# Editing a nanobody against a CheW domain protein

Our target was a CheW domain protein from Eubacteriales: MSTNQVIVFELGDIRYCVDILKTQEIMRMVEVTPVNEENDKAKGIINLRNELIPIINTAHLLRLSEQAESNETRIIVVESNKKKVGLIVDRVLEVGTYTLEEMEEMKAVASADTSFIRGIIKKKEHLWLMLNLDQIA

The starting nanobody, numbered sequentially along its chain, was: EVQLVESGGGLVQPGGSLRLSCAASGGTSVLSAIGWFRQAPGKEREFVAAIVIVFGLTAYADSVKGRFTISADNSKNTAYLQMNSLKPEDTAVYYCAKTRRSDWRDWGQGTLVTVSS

The predicted pose of the binder on its target:
């Protein structure tokens, strides 16, 4: 049973989304401990309720220009394949819904940075790029 | 502030082709999307196609898939809409738009495309 619900967020001038069922929580920025010998793209880790969670600089991962941290900056904690990561995003916009007719999945996402994009949701007034959490987590 | 100017509209017979251009000027450096919309008389404006520049990803309305192709030339700050196999139902004023702060905020004034025998 699919909910077709997503958390819609912003990186720069583009809207992205992640499956709400894979979202654990949305939190404000916290101090991140810089440590990562195994993941060049992680900013560091946080301790969340006795669990160490890698924090990903999402714009950097997608090779986007990074925005300065602001009071709207959020961490979206997601879980995929039993792995939790925190995604830094510029701001969270809404909980959205979509239909399968609106969804266009990416078939040829083998190019380097597009492997993190699962597909495009074509809303009437917006495009939402759905992240491929299995490739990120 | 970005200014968008569409060109390439005109009268064409069914089955014909047109190429629309959307030239951007007024210089903000943004990673964004450029889209094409259209509005037929008596109808709401509808999405036609978009390109997400940084990823080279495209999306199309179902009614134009296979007939229209969006592209961009970033060195000229210009997006193009190649329209093939045109139908009378494609008659509309075509607008280009560019995202700013993740919304379609910058719009051109439109170019008229008429498909008529």
């Amino acid at each position: 049973m699919s909910t077709n619900q997503v958390i819609v967020f912003e990186l720069g001038d583009i809207r992205y989304c992640v499956d709400i069922l894979k979202t654990q929580e949305i939190m404000r920025m916290v101090e991140v401990t810089p440590v990562n010998e195994e993941n060049d793209k992680a900013k560091g880790i946080i301790n969340l309720r006795n669990e160490l969670i890698p924090i990903i600089n999402t714009a950097h991962l997608l090779r986007l220009s990074e925005q300065a941290e602001s009071n709207e900056t959020r961490i979206i904690v997601v879980e995929s394949n039993k792995k939790k990561v925190g995604l830094i995003v510029d701001r969270v916009l809404e909980v959205g819904t979509y239909t399968l007719e609106e969804m266009e999945e990416m078939k040829a996402v083998a190019s380097a940075d597009t492997s993190f994009i699962r597909g495009i949701i074509k809303k009437k007034e917006h495009l939402w790029l759905m992240l491929n959490l299995d490739q990120i987590a | 502030e970005v200014q968008l100017v569409e060109s390439g509209g005109g009268l064409v017979q069914p089955g014909g082709s047109l190429r629309l251009s959307c030239a951007a000027s007024g210089g903000t450096s943004v990673l964004s999307a450029i889209g094409w919309f259209r509005q037929a008389p008596g109808k709401e404006r509808e999405f036609v196609a978009a390109i997400v520049i940084v990823f080279g990803l495209t999306a199309y309305a179902d009614s134009v898939k296979g007939r229209f192709t969006i592209s961009a030339d970033n060195s000229k700050n210009t997006a193009y809409l190649q329209m093939n196999s045109l139908k009378p139902e494609d008659t509309a004023v075509y607008y280009c738009a560019k995202t700013r702060r993740s919304d379609w905020r910058d719009w051109g004034q439109g170019t008229l495309v008429t498909v008529s025998s």

Every structure and binding outcome here was predicted by computation, and none was measured in an assay.

## Trial 1: D103→R

The D103→R mutant was predicted to bind the target more avidly than the starting design. In the binder's CDR3, aspartate had formed a salt bridge with target R15. Arginine bridged to target E125 instead and lay against target H126, keeping a hydrogen bond to it. Those gains, with small shifts elsewhere, apparently outweighed placing a positive charge near R15. This design became the running best.

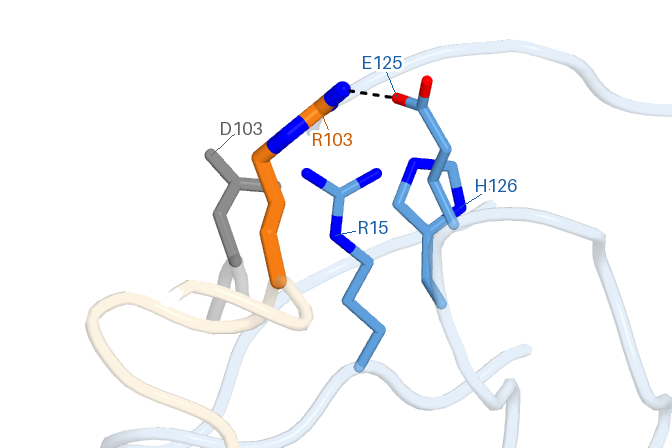
D103→R beside target R15, E125 and H126, with the old side chain gray, the new one orange and target residues blue. In every panel, a dashed line is a polar contact in that particular model; some don't hold up in repeat predictions, and the text doesn't count them.

## Trial 2: A50→L, F55→V, R100→D and S102→R

In this model, A50→L, F55→V, R100→D and S102→R appeared to leave the binder far worse at binding than the running best, with no reliable placement on the target. Binder F55 had rested against target Y16, L62 and L129, while binder S102 had hydrogen-bonded to target E10, D13 and R15. Disturbing either site could have been costly, but the edits came together and were dropped together.

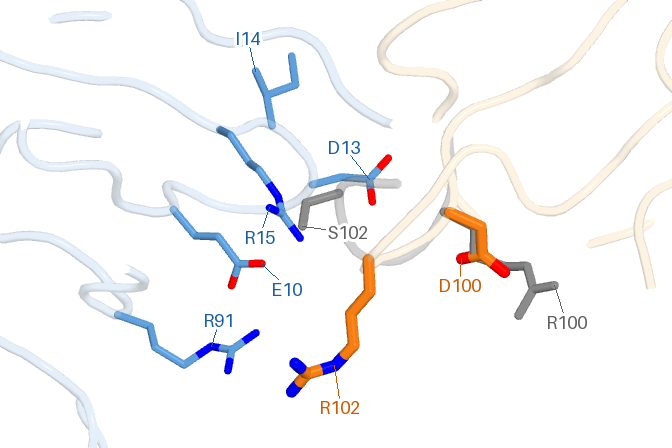
S102→R and R100→D, laid onto the earlier pose, near target E10, D13 and R15.

## Trial 3: S32→H, T58→L, A59→D and T99→R

Carrying S32→H, T58→L, A59→D and T99→R, the binder was expected to attach much less firmly, so the running best stood. No dependable pose emerged. Previously, binder S32 and T99 had hydrogen-bonded to target D13, and binder A59 had nestled against target I120 and K122. A charge beside the nonpolar I120 was one possible problem, and lost bonds to D13 another.

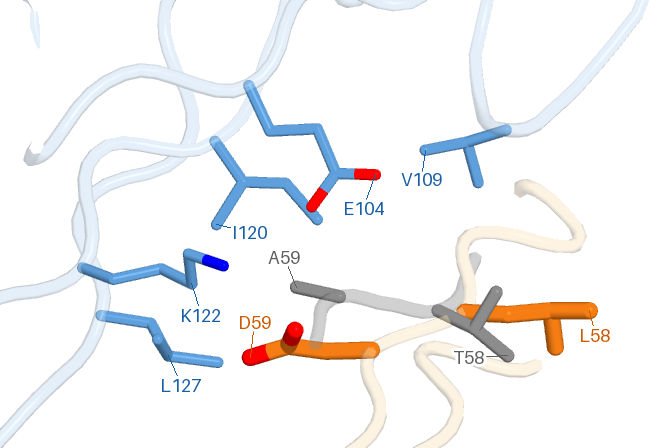
A59→D and T58→L near target E104, I120 and K122.

## Trial 4: T28→D, S32→I, I34→V and F55→Y

Introducing T28→D, S32→I, I34→V and F55→Y raised predicted binding. In CDR2, tyrosine kept phenylalanine's packing against target L62 and L129, and added hydrogen bonds to target Y16 and the backbone of L62. In CDR1, isoleucine gave up serine's hydrogen bond to target D13 but still touched D13 and I14. Binder positions 28 and 34 had no lasting contact before or after. The tyrosine hydroxyl offered an attractive explanation, though no edit was isolated. All four were carried forward.

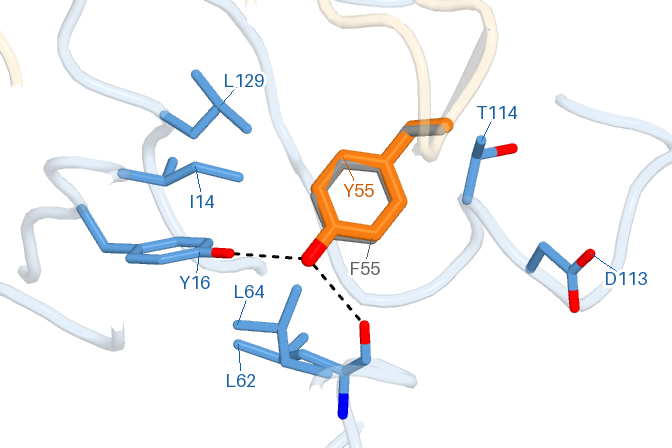
F55→Y among target Y16, L62, L64 and L129.

## Trial 5: Y55→D

The Y55→D mutant was computed to bind far less avidly than the running best, and was discarded. The model could not settle on a pose. Aspartate removed the ring that had covered target L62 and L129 and offered them a charge, which is expensive to pull out of water and probably suited this oily patch poorly.

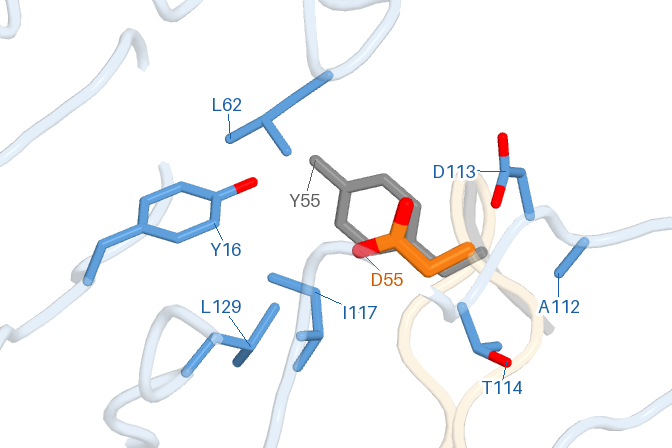
Y55→D with target Y16, L62, D113 and L129.

## Trial 6: A33→I

In this model, A33→I appeared to leave the binder better at binding the target. Alanine at this CDR1 position had made no persistent contact, whereas isoleucine reached target L127, which binder A50 ceased to touch. The longer, branched side chain presumably made a better hydrophobic partner for that leucine. The edit joined the running best.

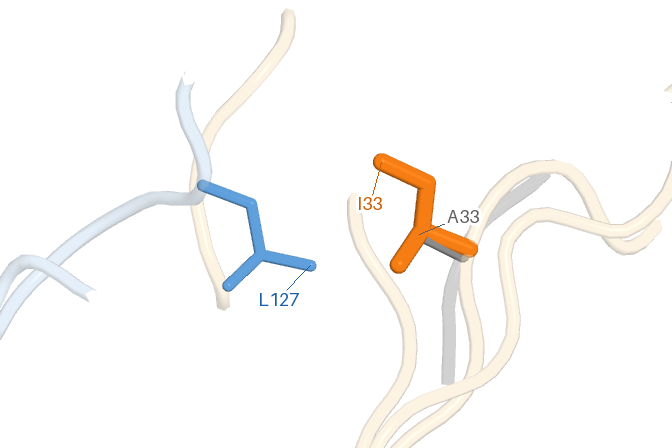
A33→I beside target L127.

## Trial 7: S102→Y

Carrying S102→Y, the binder was predicted to attach far less firmly. This CDR3 serine had hydrogen-bonded to target E10 and R15, reaching R15 through its backbone as well. Tyrosine spread across target E10 and G12 through R15, and bonded to the backbone of G12, but lost serine's hydrogen bonds. Broader contact seemed a poor substitute for a close polar fit, and serine stayed.

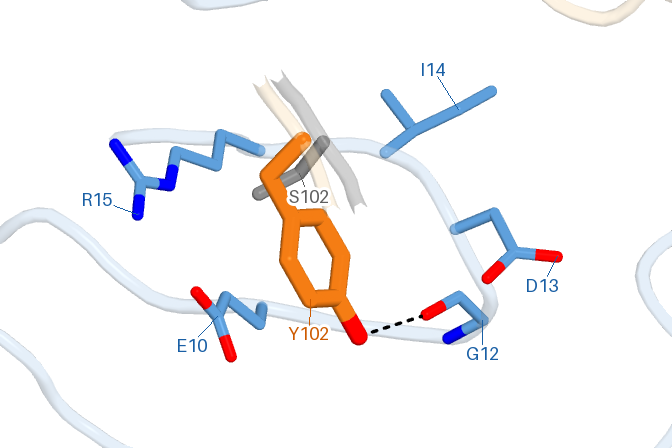
S102→Y with target E10, G12, D13, I14 and R15.

## Trial 8: I32→Q

Introducing I32→Q lowered modelled binding. Isoleucine had lain against target D13 and I14, but glutamine only grazed D13. Next door, binder I33 shifted from target L127 to I14. A flexible polar side chain probably covered I14 less well and unsettled the packing of CDR1. Isoleucine was retained.

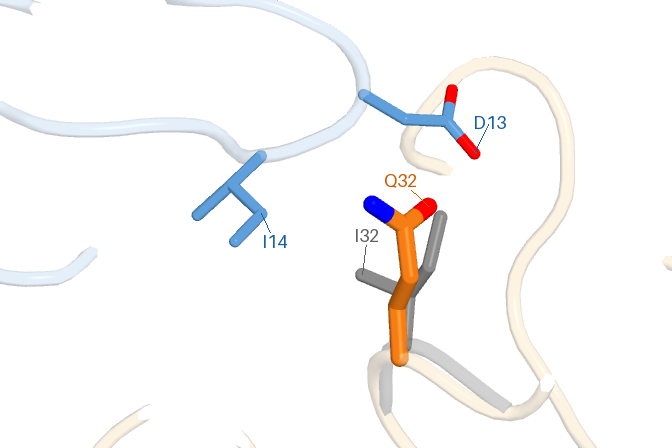
I32→Q beside target D13 and I14.

## Trial 9: S102→E

The S102→E mutant was expected to bind much less avidly than the running best, and was set aside. Glutamate made salt bridges with target R15 and R91, but it lost serine's hydrogen bonds and brought its negative charge close to target E10. Repulsion may have contributed, although neutral tyrosine had also fared badly. What the two shared was greater size and the loss of serine's bonding pattern.

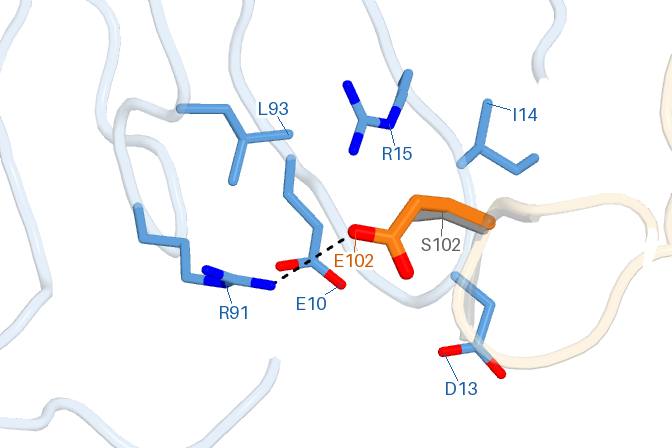
S102→E near target E10, R15 and R91.

## Trial 10: V30→S

In this model, V30→S appeared to leave the binder about as good at binding as before. Neither side chain at this CDR1 position held a steady contact with the target, which likely explained why going from nonpolar to polar mattered so little. The running best kept valine.

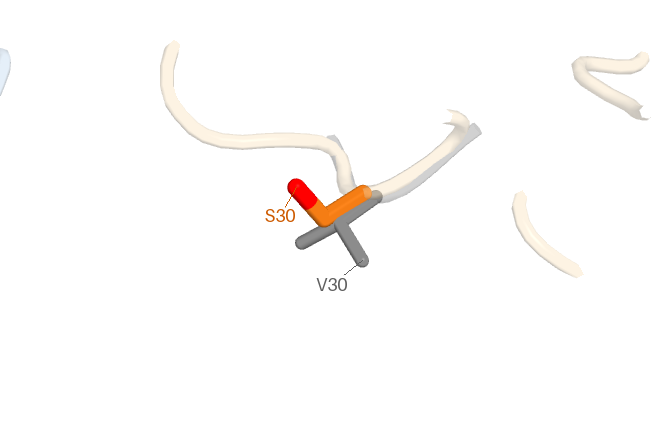
V30→S, with no target residue near enough to draw.

## Trial 11: T58→K

Carrying T58→K, the binder was computed to attach with roughly equal firmness. This CDR2 threonine had only brushed target E104, M106 and I120. Lysine likewise skimmed E104 and I120, forming no salt bridge despite the nearby acid. A backbone hydrogen bond from binder V54 to target R63 disappeared at no evident cost. The edit was not kept.

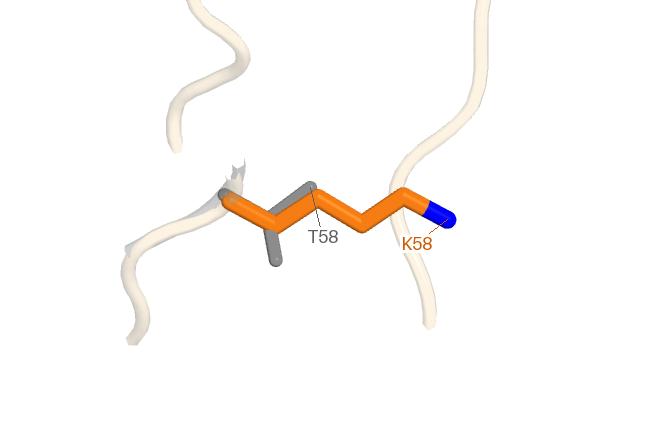
T58→K, with no target residue within drawing range.

## Trial 12: Y55→V

Introducing Y55→V sharply lowered predicted binding. Valine made only glancing contact with target Y16 and T114, losing tyrosine's hydrogen bonds and its packing against target L62 and L129. Binder V54 also lost its bond to target R63, and binder S102 its packing against target D13. Being hydrophobic was apparently insufficient without the reach of a ring, so tyrosine remained.

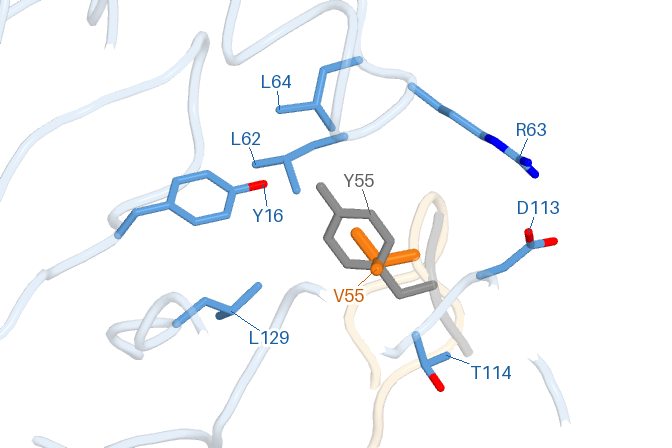
Y55→V among target Y16, L62, T114 and L129.

## Trial 13: V30→S, L31→F, R101→G and W104→F

The mutant with V30→S, L31→F, R101→G and W104→F was predicted to bind much as the running best did, and was not adopted. Binder positions 30 and 31 had no stable contacts, and position 101 stayed at the fringe of target E10 and D13. Binder F104 preserved tryptophan's backbone hydrogen bond with target E125 and its packing against E125 and L127, while also touching H126. One aromatic ring seemed able to stand in for another, though offsetting effects among the edits remained possible.

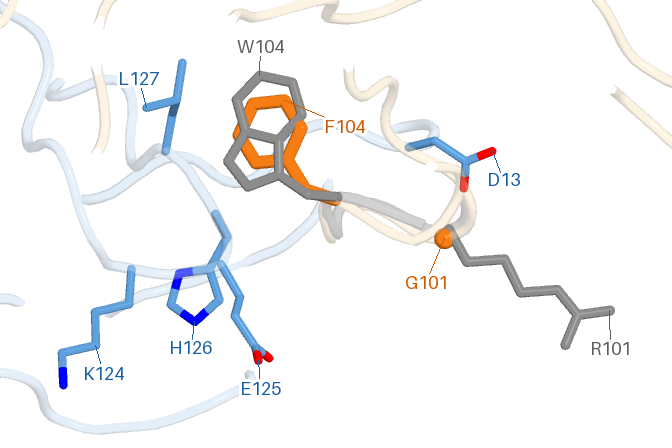
W104→F and R101→G with target D13, E125, H126 and L127.

## Trial 14: V54→I, Y55→S, L57→A and S102→F

In this model, V54→I, Y55→S, L57→A and S102→F appeared to leave the binder far worse at binding, with no trustworthy pose. CDR2 lost both the ring at 55 and the leucine that had contacted target M106, T114 and I117, while CDR3 lost its serine hydroxyl. Earlier single edits made positions 55 and 102 likely suspects, but the blame could not be divided. None of the edits went forward.

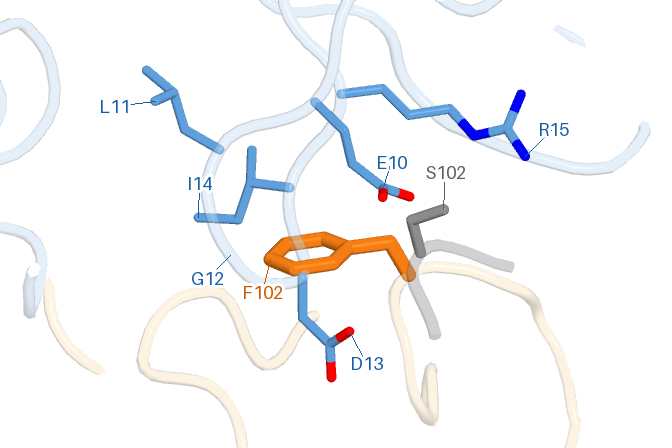
S102→F, superimposed on the earlier pose, near target E10, D13 and R15.

## Trial 15: Y55→N

Carrying Y55→N, the binder was expected to attach less firmly. Asparagine can form hydrogen bonds, yet it reproduced none of tyrosine's and scarcely reached target T114 and L129. Binder V54 traded its bond to target R63 for packing against target L64, which perhaps made the loss milder than with valine or aspartate. The missing ring again looked central, and tyrosine stayed.

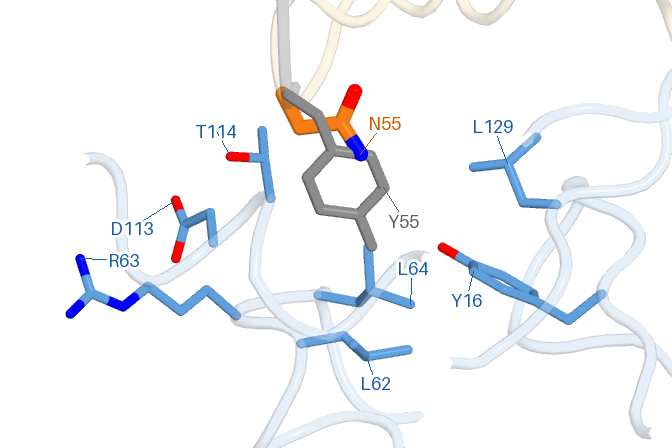
Y55→N with target Y16, L62, L64, T114 and L129.

## Trial 16: W104→K

Introducing W104→K greatly lowered computed binding and left the binder's placement uncertain. This CDR3 tryptophan had lain against target E125 and L127. Lysine might in principle have paired with the glutamate, but it lacked the broad, flat face shared by tryptophan and phenylalanine, which was probably what the site needed. The running best was unchanged.

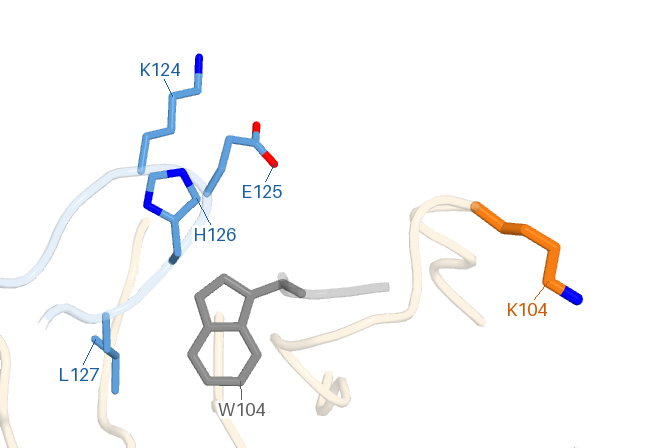
W104→K, laid onto the earlier pose, beside target K124, E125, H126 and L127.

## Trial 17: V54→M, T58→R, S102→D and W104→R

The mutant with V54→M, T58→R, S102→D and W104→R was predicted to bind far less avidly than the running best, and was dropped. With no convincing pose, we had only the old contacts to go on. The binder lost both the serine that bonded to target E10 and R15 and the ring against target E125 and L127. Either change might have sufficed, and the effects at 54 and 58 were unresolved.

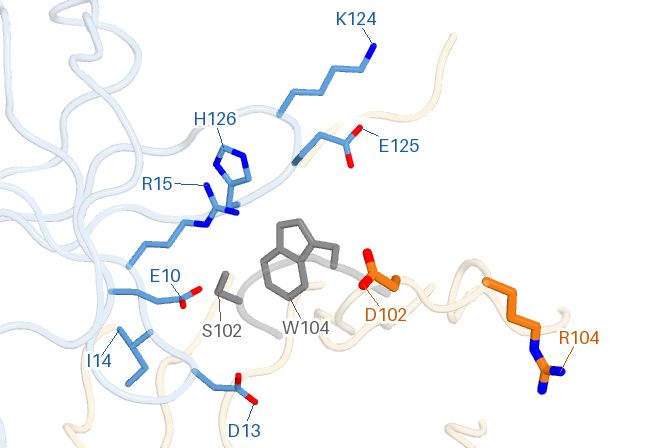
S102→D and W104→R, overlaid on the earlier pose, near target E10, R15, K124 and E125.

## Trial 18: I33→F, A59→L, R101→Q and S102→D

In this model, I33→F, A59→L, R101→Q and S102→D appeared to leave the binder much worse at binding, and its pose was undetermined. Aspartate at 102 would have put an acid near target E10. Larger side chains at 33 and 59 might also have crowded target L127, I120 and K122, but neither edit was tested alone. The running best stood.

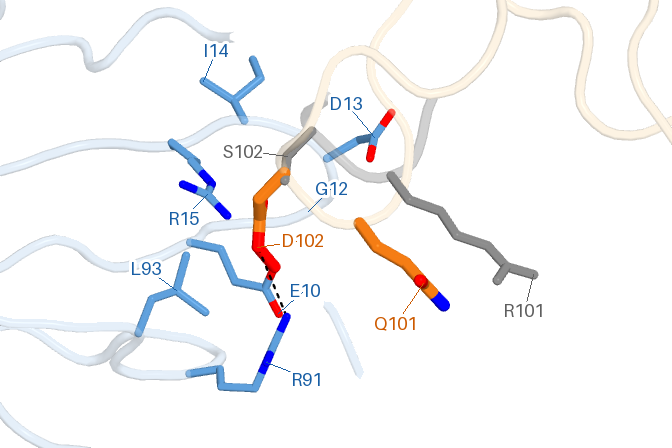
S102→D and R101→Q near target E10, D13, R15 and R91.

## The final design: T28→D, S32→I, A33→I, I34→V, F55→Y and D103→R

The overall best was the design from trial 6, which included the edits of trials 1 and 4. It was predicted to bind far better than the start, and its interface was modelled with confidence.

Its sequence was: EVQLVESGGGLVQPGGSLRLSCAASGGDSVLIIVGWFRQAPGKEREFVAAIVIVYGLTAYADSVKGRFTISADNSKNTAYLQMNSLKPEDTAVYYCAKTRRSRWRDWGQGTLVTVSS

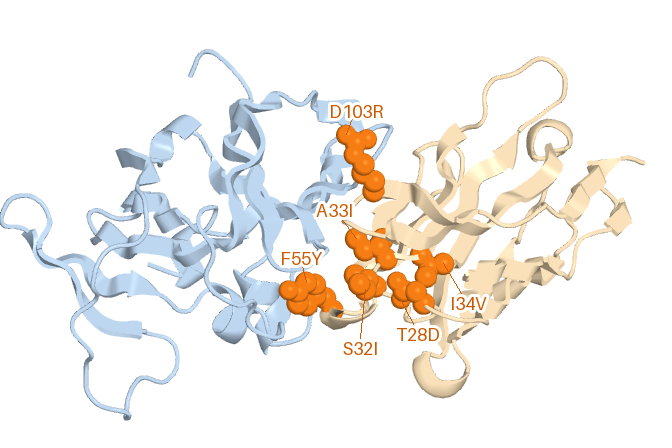
The whole final complex, with the target pale blue, the binder pale orange and side chains that differ from the start as orange spheres.

So what did this target want? At binder position 55, the predictions favored an aromatic ring against target L62 and L129, with tyrosine adding hydrogen bonds. At 102 they favored a small serine bonded to target E10 and R15. At 104 they favored another aromatic, tryptophan or apparently phenylalanine, against target E125 and L127.

Around those anchors, they favored isoleucine at binder 32 and 33, covering target I14 and L127. They preferred arginine to aspartate at 103, where it still lay against target H126 in the final model, although its salt bridge to E125 had not persisted. Binder V52, L57 and A59 supplied further nonpolar packing, supported by framework F47 and Y60, but none of these was edited alone. Positions 30 and 58, and probably 31 and 101, tolerated change without benefit.

The predictions argued against short side chains at 55, bulky or charged replacements at 102, a flexible positive charge in place of the ring at 104, and glutamine at 32. Above all, they favored preserving the close fit of the rings and the serine, even where a replacement offered more surface or a new salt bridge.